# Side-chain swaps in a nanobody against a Bacillaceae DUF1798 family protein

Target, a DUF1798 family protein from Bacillaceae: MNSQLANLIDQIYEEVLAKGLERFDNGNAIDKKSREGFEQVKVQTKHPFSLIDKWEEETLAAIPELPIYPNQVQNTKENMELLLLHSYYHDVKRKRFMELYHSIDYVMNQMKGKP

Starting nanobody, numbered sequentially along the chain: QVQLQESGGGLVQAGGSLRLSCAASGRSISRYDIGWFRQAPGKEREFVTAIYHLGGGTNYADSVKGRFTISRDNAKNTAYLQMNSLKPEDTAVYYCAGDRVTPFSHQDLIDYWGQGTQVTVSS

Predicted structure:
């Protein structure tokens, strides 16, 4: 796995997974009906969405050299997007949030060649 | 950035049907929530319907429920608005809209808009 993709994975663990879990557990839920709430989410998700998009692009470009399939890339991208938004809105139970977390972590470990 | 282009507008008799298309370019439509708005002469632009990409389903304004259906075809990078049982009150310019984090109830926060397509329903 090339160093650019490894660095993107590290950034996703920090900016999407770690900050998302912290926000889910210790932050205040944002009201989906609030204009100010939506504006905050739009501003704060710009960077994490760009990381997710770049991760998808770089992973697909490297797919012949990775032990994962294109549908795993699509599913993982969607799981990251869901986890990110749930971390702001708290609109799922923690069990579901952690299922997304572990699904993402599993694929990232597959990409690194870990069992 | 995504660009949106509407098509399929025109003149139709009351009770008739039209299908509008919203073709996306520059990015995959699968990354976005897609909505339709309409603006009649002298009125504010109003929400018609939306389809959400991450498990949110669809939402319809009460005035169009049962008559209009929103759908998407990610392979064609296009969203559709099927309009049945059209009434003169449906006459408007119809706009396609898209955003990644979308409350379509706050249209001033929506990032991407099409140019609009005219729908005219004659009595």
């Amino acid at each position: 796995m090339n160093s650019q993709l490894a660095n993107l994975i590290d950034q996703i663990y920090e900016e999407v997974l770690a900050k998302g879990l912290e926000r889910f557990d210790n932050g205040n839920a944002i009201d989906k009906k609030s204009r100010e709430g939506f504006e905050q989410v739009k501003v704060q998700t710009k960077h994490p969405f760009s990381l997710i998009d770049k991760w998808e692009e770089e992973t697909l470009a490297a797919i012949p050299e990775l032990p994962i399939y294109p549908n795993q890339v699509q599913n993982t991208k969607e799981n990251m997007e869901l986890l990110l938004l749930h971390s702001y809105y708290h609109d799922v139970k923690r069990k579901r949030f952690m299922e997304l977390y572990h699904s993402i972590d599993y694929v990232m470990n597959q990409m690194k060649g870990k069992p | 950035q995504v660009q949106l282009q509407e098509s399929g507008g025109g003149l139709v008799q009351a009770g008739g049907s039209l299908r509008l298309s919203c073709a996306a370019s520059g990015r995959s439509i699968s990354r976005y929530d897609i909505g339709w708005f309409r603006q009649a002469p002298g009125k504010e632009r109003e929400f018609v319907t939306a389809i959400y990409h991450l498990g949110g389903g669809t939402n319809y304004a009460d005035s169009v429920k049962g008559r209009f259906t929103i759908s998407r075809d990610n392979a064609k990078n296009t969203a559709y608005l099927q309009m049945n049982s059209l009434k003169p009150e449906d006459t408007a310019v119809y706009y396609c809209a898209g955003d990644r984090v979308t409350p379509f109830s706050h249209q001033d926060l929506i990032d991407y808009w099409g140019q609009g397509t005219q729908v005219t329903v004659s009595s």

All complexes were modeled, so the structures and binding outcomes are predictions rather than measurements.

## R100T

In the nanobody's CDR3, R100 lay against target F49 and formed salt bridges with target D53 and E81. Swapping it for threonine was predicted to weaken binding greatly, and the starting design was kept. No reliable pose emerged, but threonine presumably lacked the reach and charge to engage those acids.

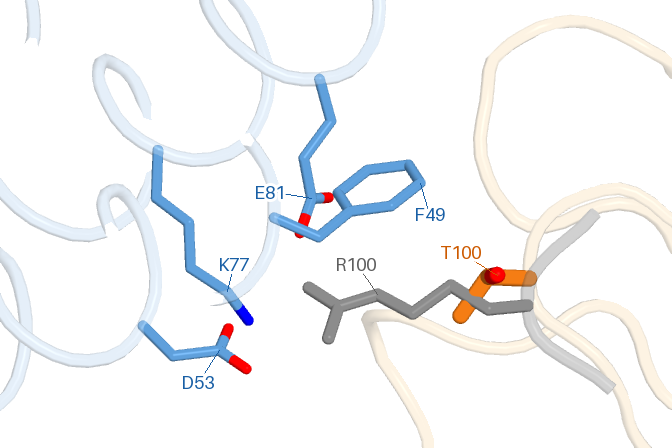
R100T near target F49, D53, K77 and E81, with the old side chain gray, the new one orange and target residues blue. These views use one predicted model apiece and draw its polar contacts as dashes; the text goes by what most predictions agree on, which may be fewer bonds.

## P103Y

P103, also in CDR3, rested on target F38. The tyrosine mutant was predicted to bind more tightly and became the best design so far.

Y103 met target Y89 as well as F38. Nearby, the backbone of binder V101 gained a hydrogen bond to target Y89, and binder T102 settled against target F38 and K42. The ring probably suited this aromatic patch, though removing proline may also have let the loop adjust.

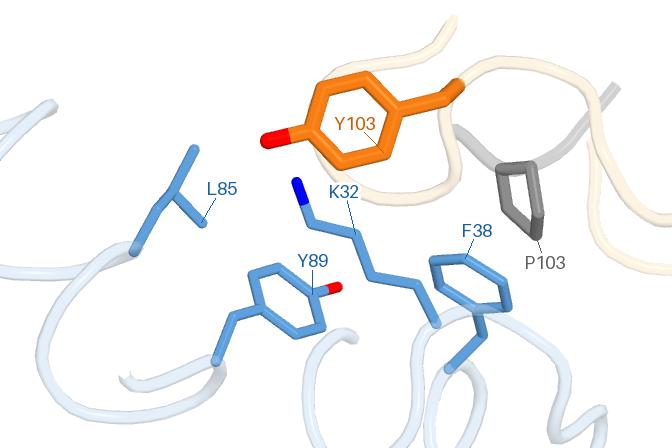
P103Y beside target K32, F38, L85 and Y89.

## R100Q

Binder R100 still engaged target F49, D53 and E81, while sitting near the target's positive K77. Glutamine was strongly disfavored by the calculation. It only grazed target F49 and L85, and binder R31 lost a salt bridge to target E57. Any relief from repulsion by K77 was apparently outweighed by the missing charge pairs.

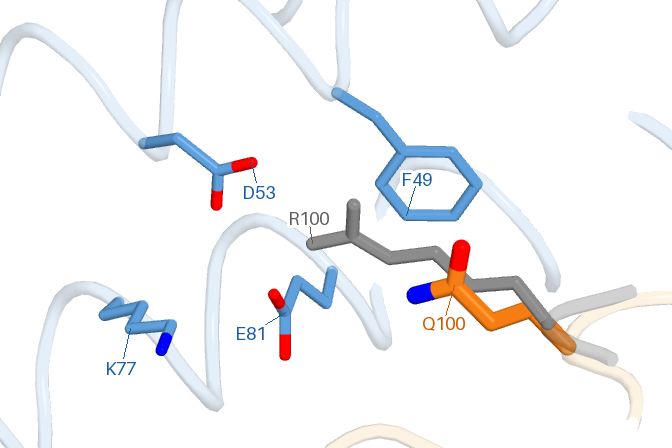
R100Q with target F49, D53, K77 and E81.

## H106R+L109F

In CDR3, H106 and L109 both touched target R35 and F38. L109 also contacted target E39, and its backbone hydrogen-bonded to target K42. The double mutant underperformed badly in silico and was dropped. It could not be placed reliably. Crowding or repulsion from target R35 was plausible, but this mutant could not separate the swaps.

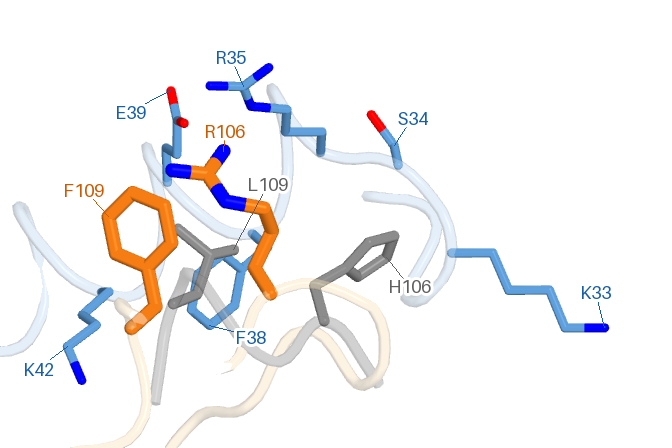
H106R+L109F near target K33, S34, R35, F38, E39 and K42.

## L109W

Here only binder L109 changed, the leucine lying against target R35, F38 and E39. Tryptophan was computed to be highly unfavorable.

The pose shifted, placing W109 against target F38, K42 and V43, while binder R31 traded its salt bridges with target D53 and E57 for a pairing with E78. The indole was probably too large for the leucine's site and displaced the nanobody.

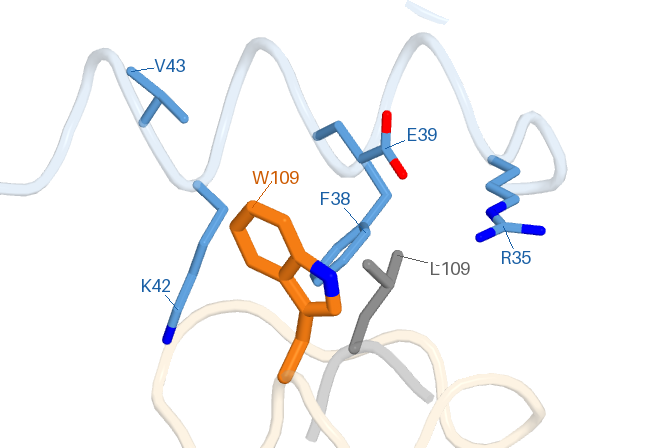
L109W among target R35, F38, E39, K42 and V43.

## R31Y

R31 in CDR1 formed salt bridges with target D53, E56 and E57, close to the like charge of target K77. Tyrosine left predicted binding about the same and was not adopted.

Y31 lay against target D53 and K77 and hydrogen-bonded to E56. Binder R27 picked up a salt bridge to target D53, while binder D99 and T102 lost their interactions with target K42. Gains and losses may have canceled.

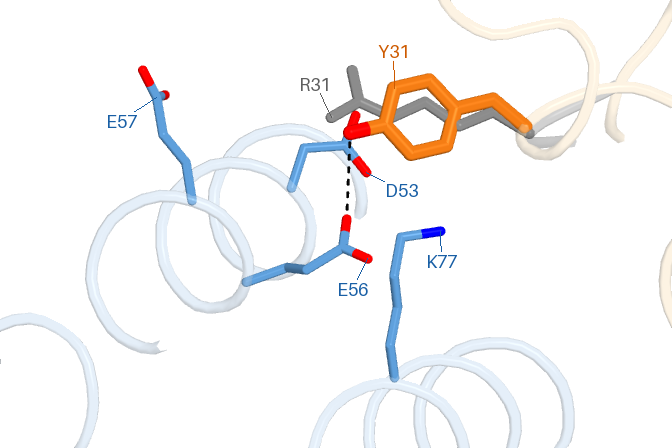
R31Y with target D53, E56, E57 and K77.

## S105I

The small CDR3 residue S105 touched target F38. The calculation was essentially indifferent to isoleucine, so serine stayed. I105 touched the same ring and found no new partner, suggesting that the extra hydrophobic bulk had little to do.

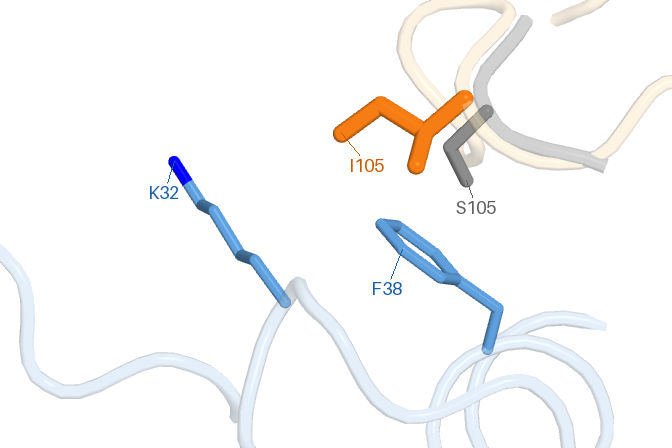
S105I beside target K32 and F38.

## R100I

Binder R100 combined nonpolar contact at target F49 with salt bridges to D53 and E81. The isoleucine mutant was predicted to bind far more weakly.

I100 retained only F49, and the pose moved, bringing binder R31 to target E81 and the CDR2 residue L54 to target L85. Hydrophobic contact alone seemed unable to replace the arginine.

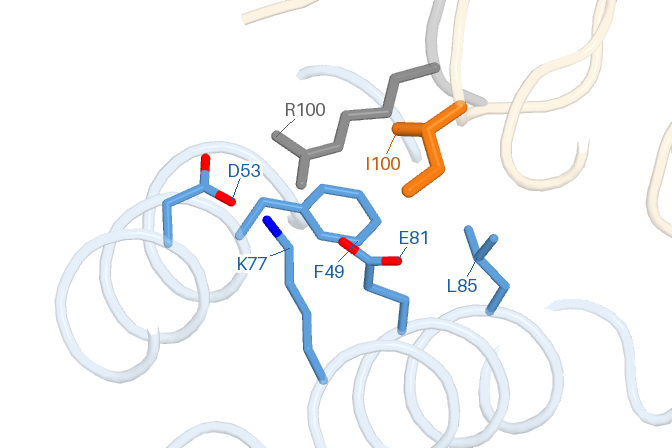
R100I near target F49, D53, K77, E81 and L85.

## D108V

D108 in CDR3 formed a salt bridge with target R35. Valine was predicted to weaken binding sharply. The resulting pose was too uncertain to interpret, but losing the negative charge opposite R35 was a likely cause.

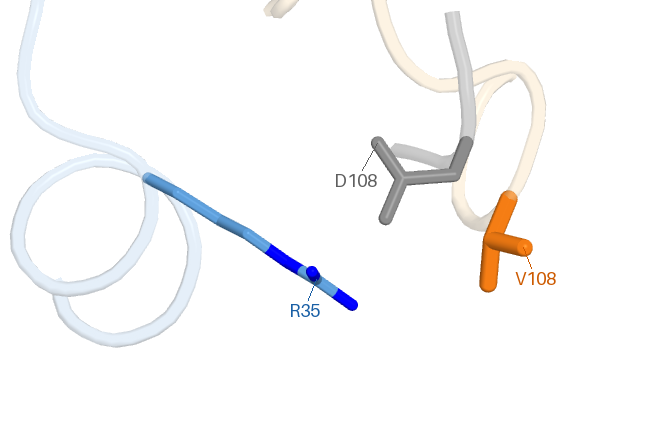
D108V opposite target R35.

## D99G

Another CDR3 acid, D99, paired with target K42. The calculation heavily disfavored glycine and gave no dependable pose. The swap removed a charge and may also have loosened the loop. Because R31Y had lost this salt bridge at little net cost, the bridge may not have been the whole explanation.

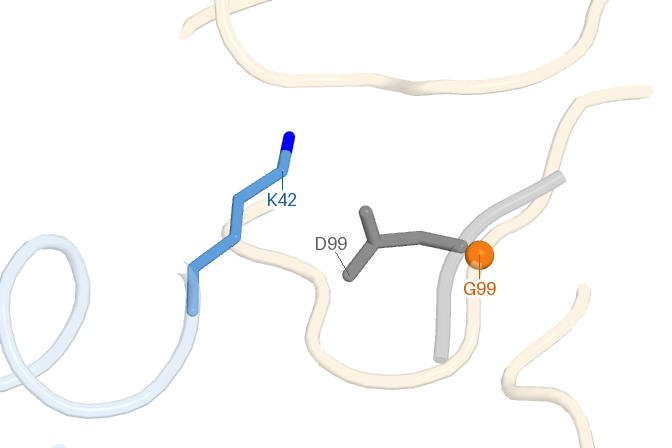
D99G opposite target K42.

## T102M+S105G

In CDR3, T102 contacted target F38 and K42, and S105 also touched F38. Together these swaps outperformed the best design so far in silico, and both were carried forward.

Neither new residue held a consistent contact with the target. Instead, binder V101 gained contact with target F38, and binder Y103 with target K32 and K33. The loop may have reseated to the benefit of these neighbors, though neither swap could be credited individually.

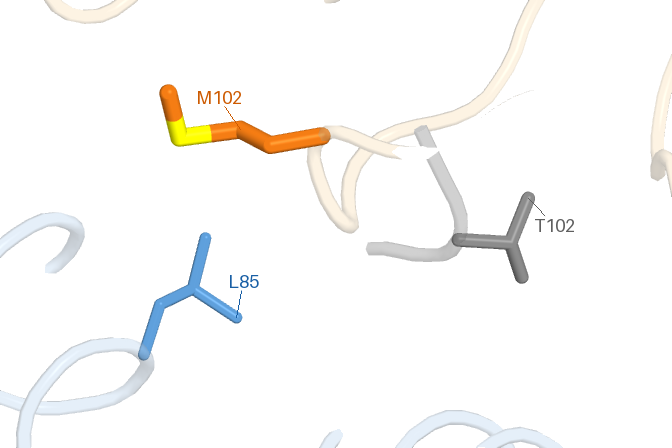
T102M with target L85, the old binder overlaid on the new pose.

## V101I

V101 of CDR3 sat in a hydrophobic patch formed by target F38, F49 and L85. Isoleucine was predicted to strengthen binding, making this the best design so far. I101 kept those partners and also reached target V41 and K42. Its extra carbon probably filled spare room between the helices while preserving valine's branched shape.

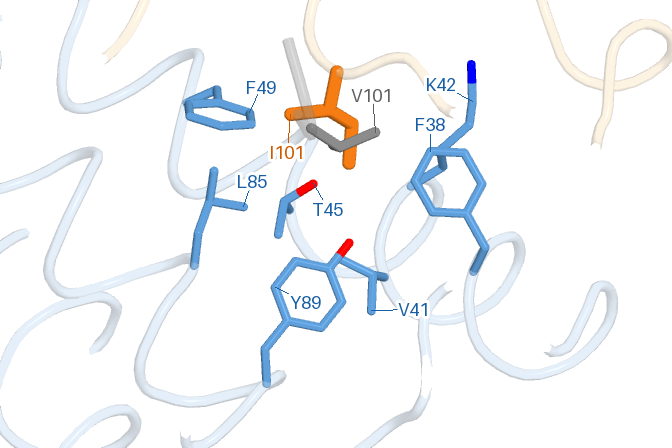
V101I among target F38, V41, K42, T45, F49, L85 and Y89.

## R100I alongside I101

In the updated loop, binder R100 still lay on target F49 and paired with D53 and E81. Isoleucine again underperformed by a wide margin in silico. It kept only F49, while binder R31 gained a salt bridge to target E81 and lost its packing against D53. Better packing next door apparently could not offset the missing charge.

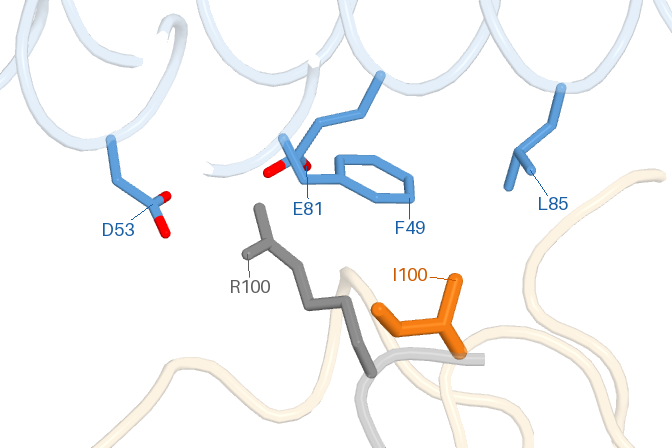
R100I with target F49, D53, E81 and L85.

## R31Y+R100N

These binder arginines shared the target's acidic patch, R31 pairing with D53 and E56, and R100 with D53 and E81. Replacing both was computed to be very unfavorable.

Y31 hydrogen-bonded to target E56 and leaned on K77, while N100 scarcely reached target F49. Since R31Y alone had been neutral in an earlier background, R100N was the likelier cause.

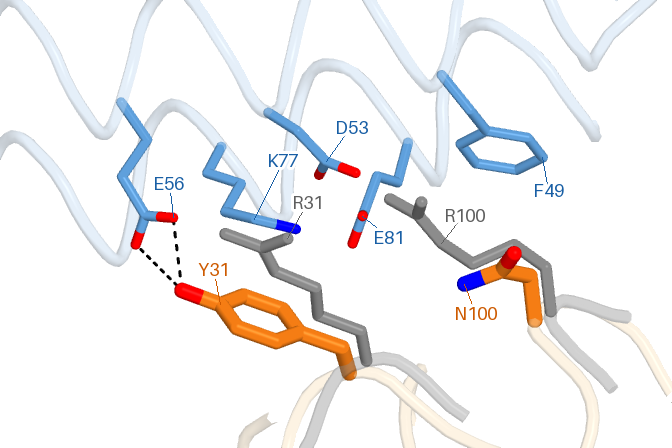
R31Y+R100N near target F49, D53, E56, K77 and E81.

## L109F

Binder L109 rested against target R35 and E39, with a backbone hydrogen bond to target K42. With phenylalanine, the nanobody was predicted to bind much more weakly.

F109 kept all of that and added target F38. However, binder I101 lost target V41, binder Y103 lost target K33, and binder H106 lost its hydrogen bond to the target's K32 backbone. The ring seemingly made room for itself at its neighbors' expense.

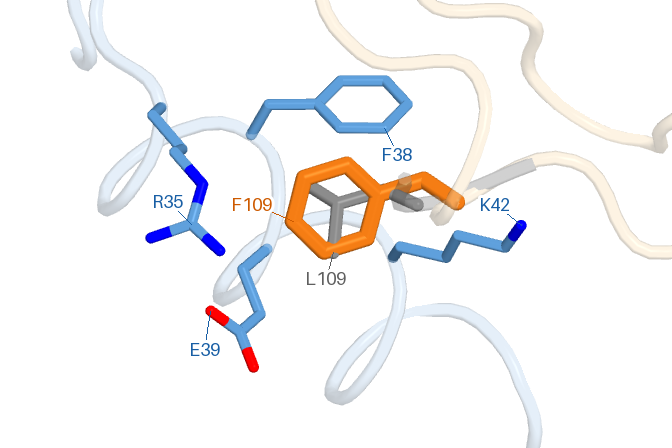
L109F beside target R35, F38, E39 and K42.

## H106A

Binder H106 hydrogen-bonded to the backbone of target loop residues K32 and K33 and nestled against K33, R35 and F38. Alanine was strongly disfavored by the calculation.

A106 merely brushed target R35. Binder Y103 picked up a hydrogen bond to the target's K33 backbone, but this apparently could not replace the histidine's combination of packing and polar contacts.

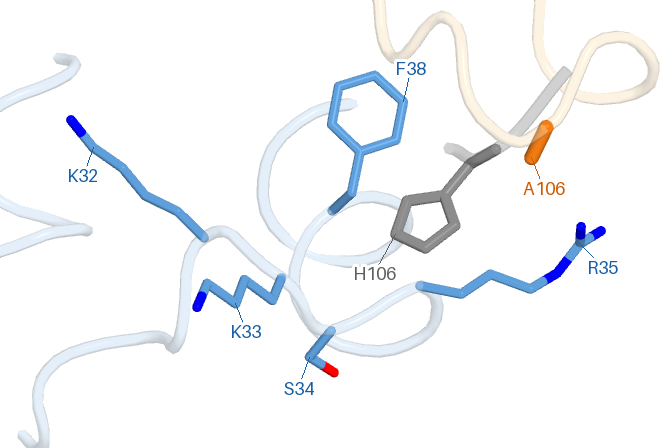
H106A near target K32, K33, S34, R35 and F38.

## R31P

Binder R31 paired with target D53 and E56 while lying close to K77. Proline made no appreciable difference to predicted binding, and arginine was retained. P31 only skimmed target K77 and E81, and binder H53 gained a hydrogen bond to target E81. That bond and reduced repulsion may have balanced the lost salt bridges.

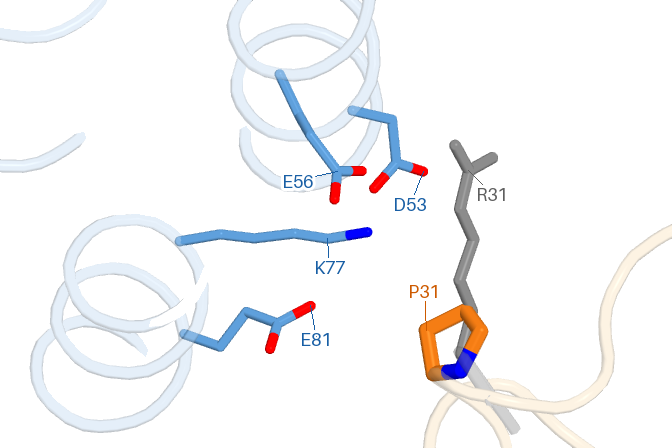
R31P with target D53, E56, K77 and E81.

## I101V+H106I

Binder I101 filled the patch around target F38, V41, K42, F49 and L85, while binder H106 held the target's K32 and K33 backbone. This pair of swaps was predicted to weaken binding greatly.

V101 no longer reached target V41 or K42, I106 touched only target R35, and binder L109 lost its backbone hydrogen bond to target K42. Both swaps probably contributed, since one undid a favored change and the other removed a hydrogen-bonding ring.

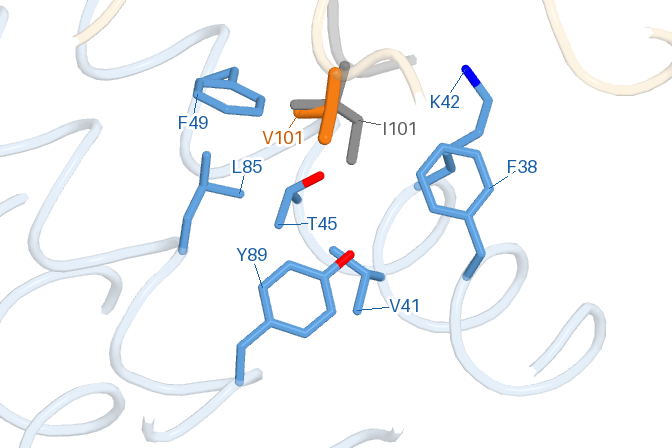
I101V among target F38, V41, K42, T45, F49, L85 and Y89.

## V101I+T102M+Y103+G105: the final sequence

The best design overall carried V101I+T102M+P103Y+S105G. It was predicted to bind far more tightly than the starting nanobody, with a confidently modeled interface.

Final nanobody: QVQLQESGGGLVQAGGSLRLSCAASGRSISRYDIGWFRQAPGKEREFVTAIYHLGGGTNYADSVKGRFTISRDNAKNTAYLQMNSLKPEDTAVYYCAGDRIMYFGHQDLIDYWGQGTQVTVSS

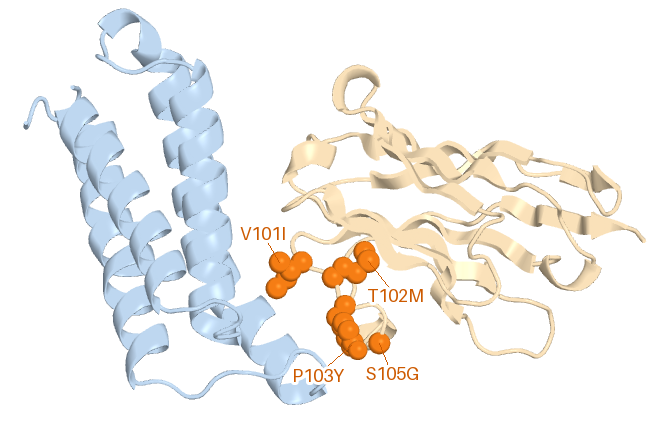
The whole final complex, with the target pale blue, the binder pale orange and side chains that differ from the start as orange spheres.

## What this target wants from a binder

The predictions favored a CDR3 with a hydrophobic center flanked by matching charges. Isoleucine at binder position 101 suited the patch around target F38, V41, F49 and L85. Tyrosine at 103 and histidine at 106 covered target F38 and the adjoining loop, with the histidine hydrogen-bonding to its backbone. Arginine at 100 matched target D53 and E81, while aspartates at 99 and 108 faced target K42 and R35, respectively. Binder L54 and D111 also made contacts but were never varied.

The calculations disfavored every tested replacement of binder R100, removal of the acids at 99 or 108, loss of H106, and aromatic residues in place of L109. Binder positions 31 and 105 were more tolerant, even though R31 formed salt bridges. Extra contact at a swapped position was not enough by itself: the favored changes improved the fit of the loop while preserving its key charges.